The target is an HPt domain-containing protein from Bdellovibrionales, and the binder is a nanobody.

Target sequence: MQTSYNIPPELKDTIPGYLSRRDQDIQALKTFAANEDFASMRSLGHKLKGNGSSFGFDQITEFGEQIMKACDAKNMLEINRLISSFEDEVVNIKSVVL

Starting nanobody, with residues numbered sequentially along the chain: QVQLVESGGGLAQAGGSLRLSCAASGRTGSIASSAWFRQPPGKEREFVAAGDWTTGKTYYADSVKGRFTISRDNAKNTVYLQMNSLKPEDTAVYYCAADATSPSTSESEYLYWGQGTQVTVSS

The structures and the effects on binding described here are computed by a structure prediction model, not measured, and real binding may differ.

### S108M

What happens when Ser108, in the binder's CDR3 loop, becomes methionine? Predicted affinity is essentially unchanged, and the baseline stays as it is. The backbone of Ser108 hydrogen-bonds to the target's Asn51. Met108 gives up that bond but rests its longer side chain against the same residue. One contact may simply compensate for the other.

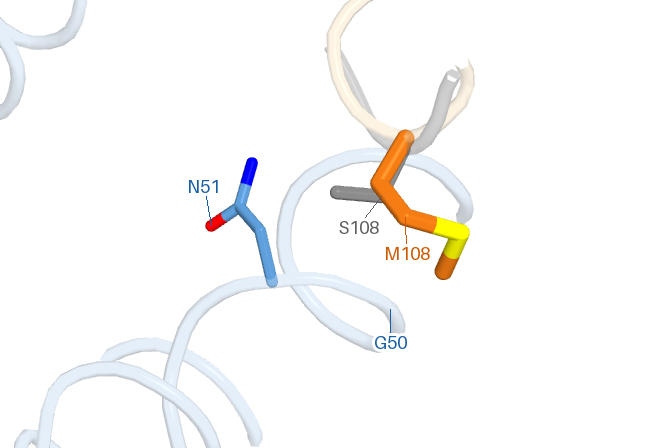
S108M beside the target's Gly50 and Asn51, with the old side chain in gray, the new one in orange and the target's residues in blue. Here and below, any dashes link polar atoms that lie close in one sampled model; the text goes by what most predictions agree on, which may be fewer bonds.

### E109R

How does the binder respond when Glu109, also in CDR3, is replaced by arginine? This mutation is expected to reduce affinity greatly, so it is not kept. Glu109 forms salt bridges with the target's Arg21 and Arg22 and lies against Arg21. With Arg109, the model finds no dependable placement for the binder. The likely reason is charge: a positive side chain would face two positive ones.

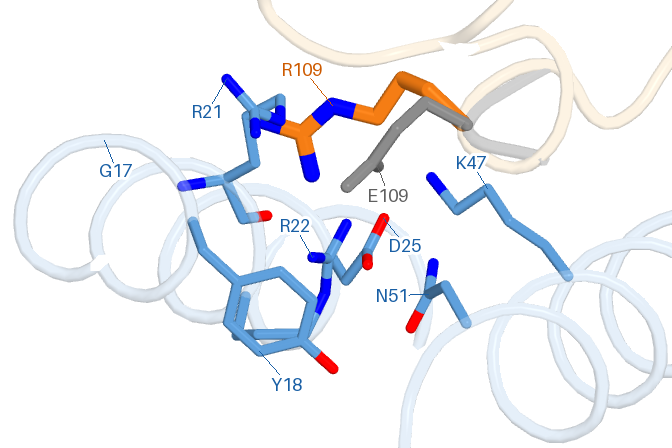
E109R laid onto the earlier design's pose, near the target's Arg21 and Arg22.

### Y112T

Can threonine stand in for Tyr112, near the end of CDR3? Predicted binding is far weaker, and the tyrosine stays. In the baseline, Tyr112 hydrogen-bonds to the target's Ser40. The threonine design has no reliable predicted pose, so its contacts cannot be read. Threonine keeps a hydroxyl but loses the aromatic ring, which suggests that the hydroxyl alone is not enough.

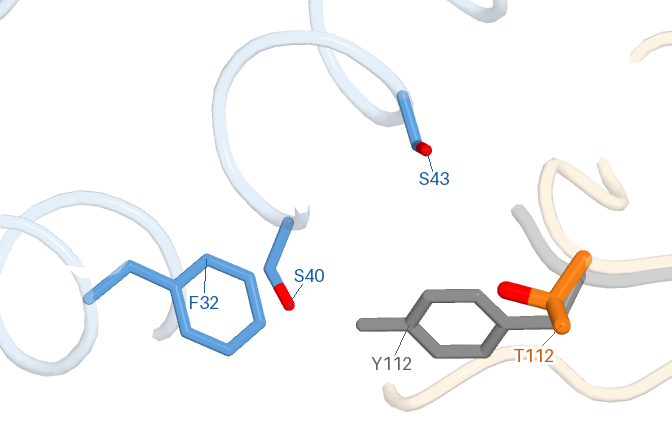
Y112T laid onto the earlier design's pose, near the target's Phe32, Ser40 and Ser43.

### R27Y

What if Arg27, in CDR1, becomes tyrosine? Predicted affinity barely moves, and the baseline is retained. Arg27 forms a salt bridge with the target's Asp37 and hydrogen-bonds to the backbone of Asn35. Tyr27 only grazes Asp37, and the binder's Gln1 also loses its backbone hydrogen bonds to Asp37 and Ser40. The contacts alone would suggest a penalty, so they don't explain this result.

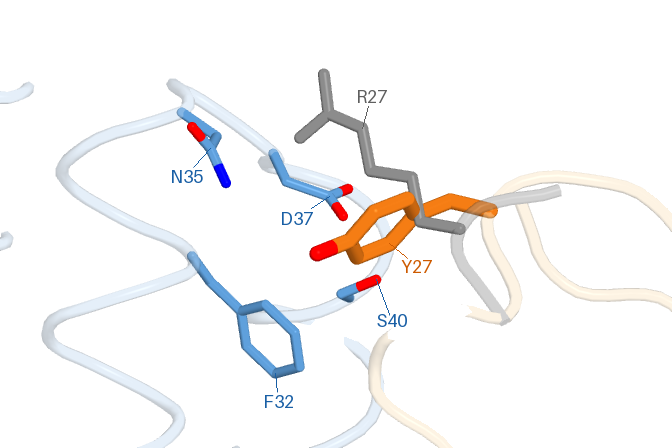
R27Y near the target's Phe32, Asn35, Asp37 and Ser40.

### Y112L

Does leucine work at position 112 of CDR3? Predicted affinity decreases, and Tyr112 remains in the baseline. Leucine cannot make the tyrosine's side-chain hydrogen bond to the target's Ser40, and the model is unsure where this design sits. Leucine is bulky and greasy but has neither hydroxyl nor ring, so bulk by itself is probably a poor substitute.

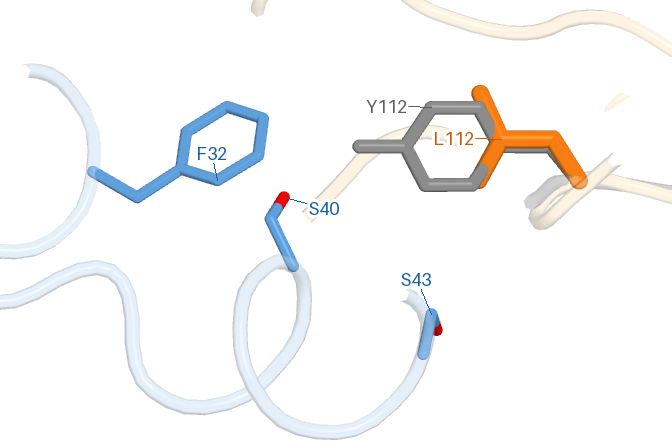
Y112L laid onto the earlier design's pose, near the target's Phe32, Ser40 and Ser43.

### D99W

How does a large aromatic side chain fare in place of Asp99, in CDR3? The D99W mutation is expected to reduce affinity sharply, and it is dropped. Asp99 forms a salt bridge with the target's Lys47 and packs against it, despite lying close to the like-charged Asp25. The tryptophan design yields no trustworthy pose. Trp99 has no negative charge to offer the lysine, which may be the main problem.

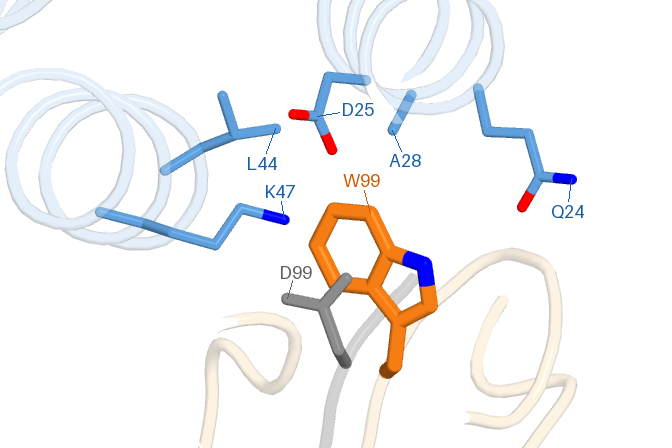
D99W near the target's Gln24, Asp25, Ala28, Leu44 and Lys47.

### Y112S

Could serine, smaller still, replace Tyr112? Predicted binding is much weaker, and the baseline keeps its tyrosine. Serine retains a hydroxyl that could in principle bond to the target's Ser40, as Tyr112 does, but the predicted complex is too uncertain to show whether it does. As with threonine, the missing ring is a plausible cause.

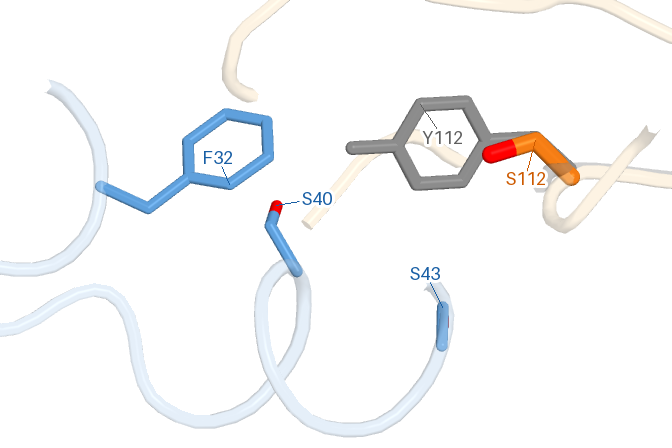
Y112S laid onto the earlier design's pose, near the target's Phe32, Ser40 and Ser43.

### T101S

What does trimming Thr101, in CDR3, to serine do? Predicted affinity increases, so Ser101 joins the baseline. Thr101 lies against the target's Arg21, Gln24 and Asp25. Ser101 keeps its packing on Gln24 and hydrogen-bonds to Asp25, while its contact with Arg21 goes. Both residues carry a hydroxyl, so the smaller size of serine may be what lets it settle into a better position.

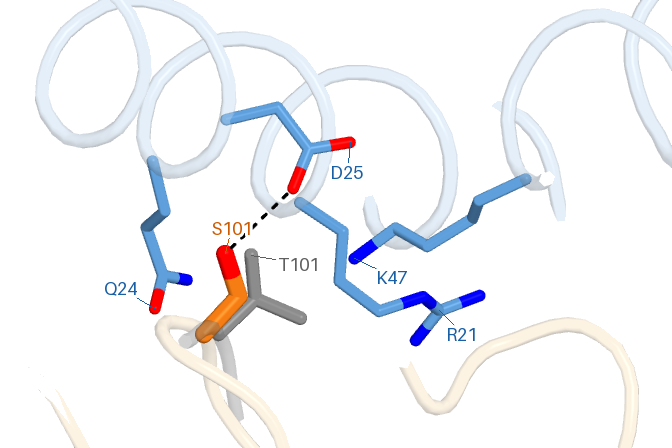
T101S near the target's Arg21, Gln24, Asp25 and Lys47.

### D99E

Asp99 is negatively charged, and so is glutamate: are they interchangeable here? Predicted affinity drops heavily, and Asp99 stays. The aspartate's salt bridge with the target's Lys47 is part of a confident interface, whereas the glutamate design has no confident one. Since the charge is the same, the longer side chain is the likely culprit, perhaps because it fits poorly in this spot.

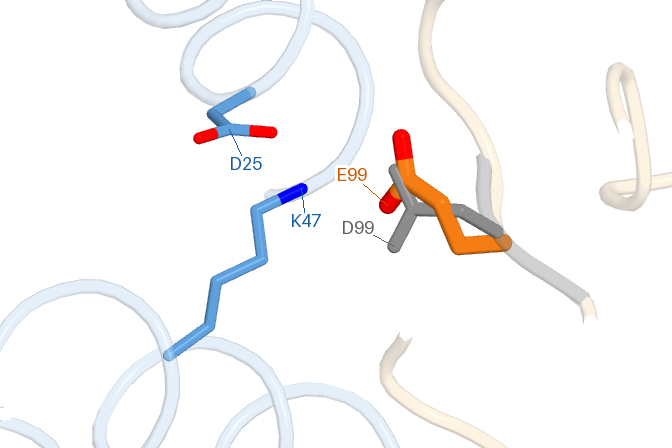
D99E laid onto the earlier design's pose, near the target's Asp25 and Lys47.

### D99N

And if the size of Asp99 is kept but its charge removed, using asparagine? This design too is expected to bind far more weakly, and the baseline does not change. Asparagine would ease any repulsion from the target's Asp25, but it cannot form a salt bridge with Lys47. The pose is unreliable, yet the result fits the idea that the attraction to the lysine outweighs the nearby like charge.

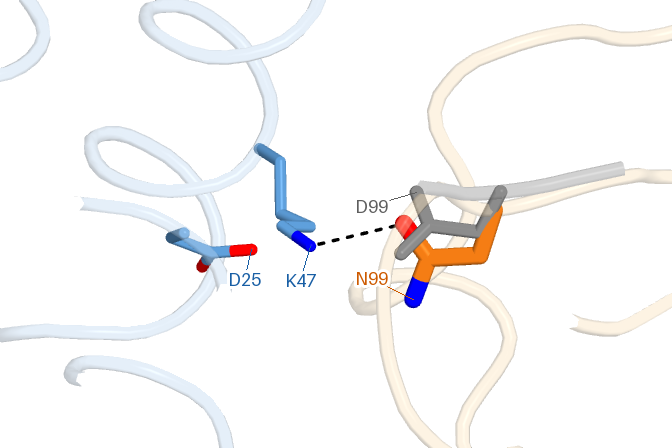
D99N near the target's Asp25 and Lys47.

### L111F

Is phenylalanine a fair exchange for Leu111, in CDR3? Predicted binding becomes much weaker, and Leu111 is kept. The leucine packs against the target's Phe32, Ser43, Leu44 and the chain of Lys47. For Phe111 the model gives no pose worth interpreting. Both side chains are hydrophobic, so the larger, flat ring may just be the wrong shape for this site.

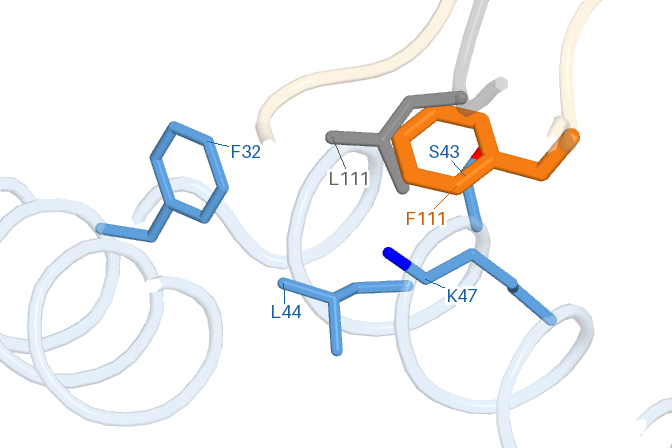
L111F near the target's Phe32, Ser43, Leu44 and Lys47.

### S101Q

What follows from putting glutamine at position 101, where the baseline now has serine? A large loss of predicted affinity, so the serine stays. Ser101 touches the target's Gln24 and hydrogen-bonds to Asp25. Glutamine is also polar, but its design has no settled interface. Its greater length is a reasonable suspect, in keeping with the gain from threonine to the smaller serine.

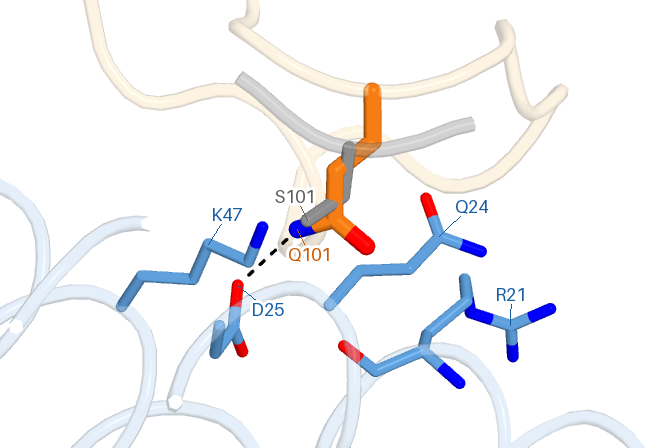
S101Q near the target's Arg21, Gln24, Asp25 and Lys47.

### G29D + S106Y

What do two mutations do together, Gly29 to aspartate in CDR1 and Ser106 to tyrosine in CDR3? Predicted binding is stronger, and both enter the baseline. Asp29, like Gly29, has no steady contact with the target. Tyr106 packs against Leu11 and Phe55, where Ser106 reached nothing. An aromatic side chain suits such hydrophobic neighbors, but the mutations were not tested apart, so the credit stays shared. Other contacts shift too: Ser101 gains a hydrogen bond to the backbone of Arg21, while Arg27 loses its bond to the backbone of Asn35.

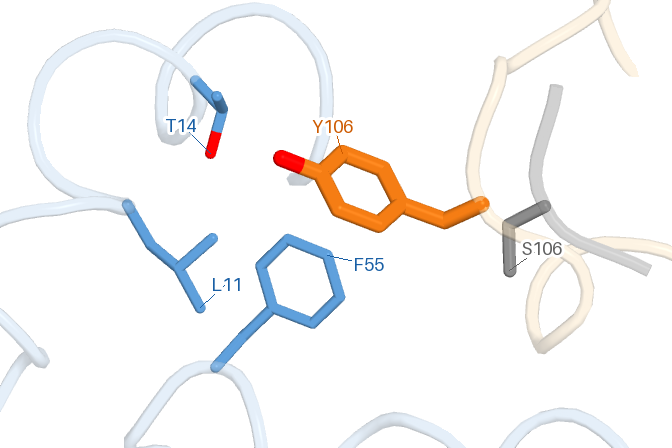
S106Y, from the design G29D + S106Y, near the target's Leu11, Thr14 and Phe55.

### Y110W

How does tryptophan compare with Tyr110, in CDR3? It is expected to enhance affinity by a large margin, and Trp110 is carried forward. Its own contacts say little about why, since both side chains only brush the target's Lys47. The changes appear next door: the binder's Tyr106 now also packs on Thr14, and Glu109 on Tyr18 and Phe55. The larger aromatic may help indirectly, by supporting the loop.

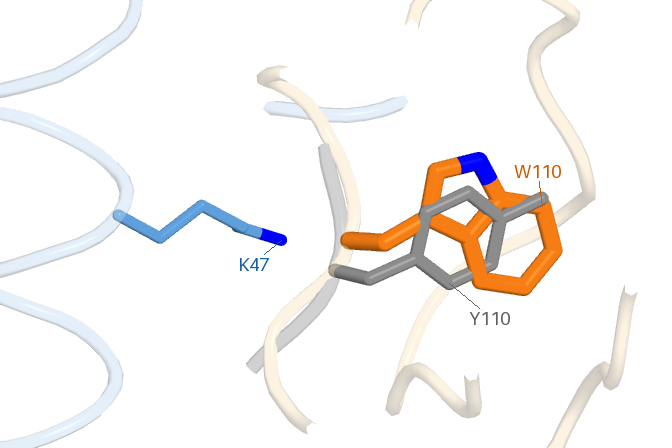
Y110W near the target's Lys47.

### S101D

Would a negative charge at position 101 serve better than serine? Predicted affinity falls steeply, and Ser101 remains. The serine hydrogen-bonds to the target's Asp25 and to the backbone of Arg21, and packs on Arg21 and Gln24. The aspartate design loses any confident pose. Arg21 might seem to invite a negative charge, but Asp25 would probably repel it.

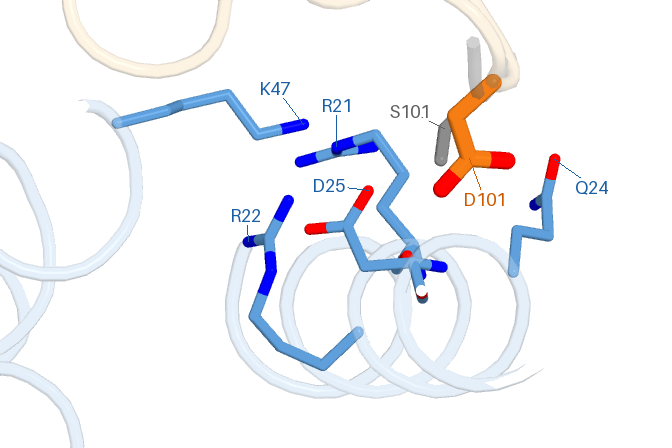
S101D laid onto the earlier design's pose, near the target's Arg21, Arg22, Gln24, Asp25 and Lys47.

### S108A + L111F

How do two CDR3 mutations, Ser108 to alanine and Leu111 to phenylalanine, behave as a pair? Predicted binding is far weaker, and neither is adopted. Ala108 still packs on the target's Asn51 but lacks the backbone hydrogen bond that Ser108 makes there. Phe111 touches Ser43, His46 and Lys47, whereas Leu111 reaches Leu44 rather than His46. This design alone cannot divide the blame.

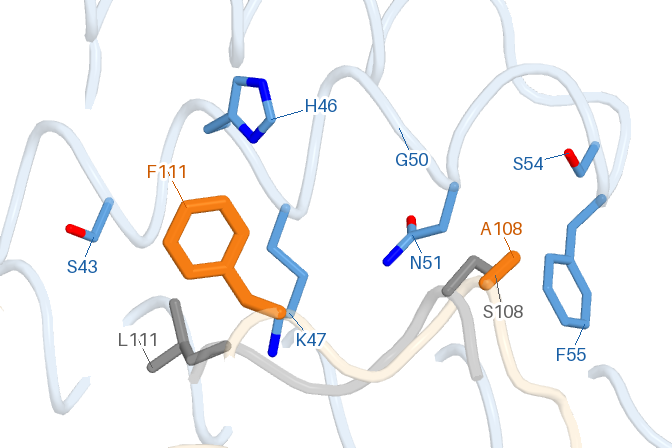
S108A + L111F near the target's Ser43, His46, Lys47, Gly50, Asn51, Ser54 and Phe55.

### L111F on the current baseline

What does L111F do by itself, now that the surrounding loop has changed? Predicted affinity still decreases greatly, so Leu111 stays. Phe111 keeps its contact with the target's Ser43 but loses those with Leu44 and Lys47. Gln1 also loses a hydrogen bond to Ser43, and Ser108 its backbone bond to Asn51. The bulkier ring seems to fit poorly here too, and it is enough to cause a large loss without S108A.

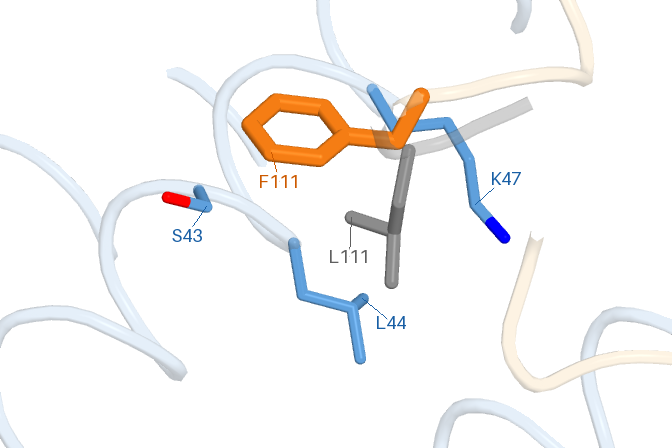
L111F near the target's Ser43, Leu44 and Lys47.

### Y112I

Does isoleucine suit position 112 in this baseline? Predicted binding is weaker, and the tyrosine is kept. Tyr112 now makes only light contact with the target's Ser40 and Ser43, and Ile112 makes no steady contact at all. Glu109 gains packing on Asn51, without an overall benefit. Isoleucine, like leucine, lacks both ring and hydroxyl, though such slight contacts explain the drop only in part.

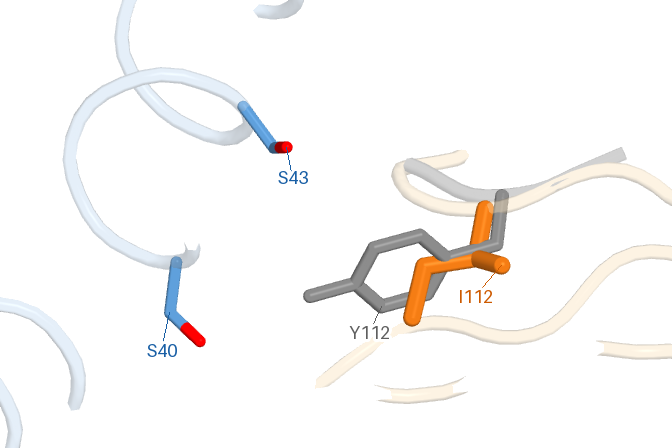
Y112I near the target's Ser40 and Ser43.

### S104D

Can aspartate at position 104, in CDR3, make more of a nearby arginine than serine does? Predicted affinity falls sharply, and Ser104 stays. This happens even though Asp104 adds a salt bridge to the packing on the target's Arg21, and Tyr112 regains its hydrogen bond to Ser40. Meanwhile, Ser101 loses its packing on Arg21, Tyr106 on Thr14 and Glu109 on Tyr18. Those losses may matter, but the contacts don't clearly account for so large a drop.

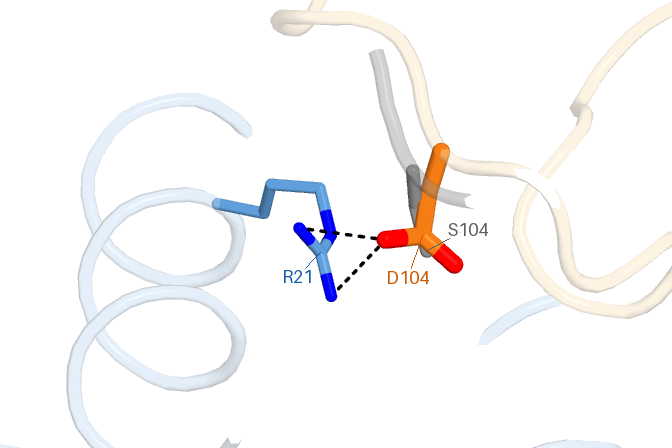
S104D near the target's Arg21.

### The resulting design

The best design carries T101S, G29D + S106Y and Y110W, and its predicted affinity is far higher than that of the starting nanobody.

Final nanobody: QVQLVESGGGLAQAGGSLRLSCAASGRTDSIASSAWFRQPPGKEREFVAAGDWTTGKTYYADSVKGRFTISRDNAKNTVYLQMNSLKPEDTAVYYCAADASSPSTYESEWLYWGQGTQVTVSS

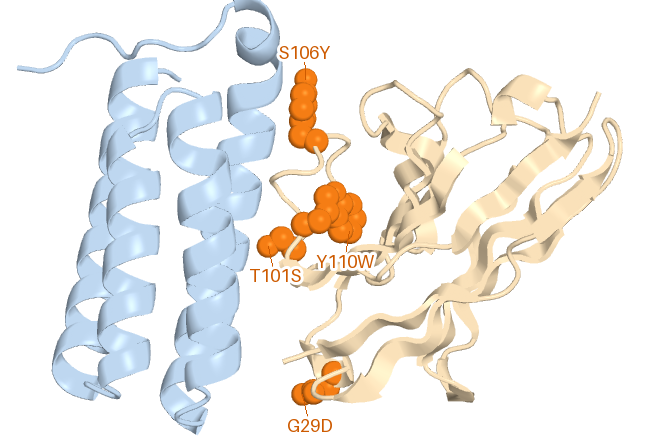
The whole final complex, with the target in pale blue, the binder in pale orange and the side chains that differ from the start as orange spheres.

### What this target wants from a binder

The predictions favor a CDR3 that matches the target's charges. Position 109 wants a negative side chain facing Arg21 and Arg22; arginine there is strongly disfavored. Position 99 wants aspartate specifically, near Lys47: losing the charge or lengthening the side chain is predicted to cost a great deal.

Size matters just as much. Position 101 favors a small, neutral, polar serine beside Gln24 and Asp25, and both glutamine and aspartate are best avoided. Position 111 favors leucine against Ser43, Leu44 and Lys47, with phenylalanine disfavored in every design that contains it. Position 112 favors tyrosine, since neither small hydroxyl residues nor greasy aliphatic ones replace it.

Aromatic side chains look promising at 106, near Leu11, Thr14 and Phe55, though that evidence comes with G29D attached. Tryptophan at 110 is strongly favored, probably through indirect effects. Serine is preferred to aspartate at 104, a warning that an added salt bridge need not improve the predicted whole. Positions 27 and 108 appear more tolerant, as R27Y and S108M each change little in the starting design.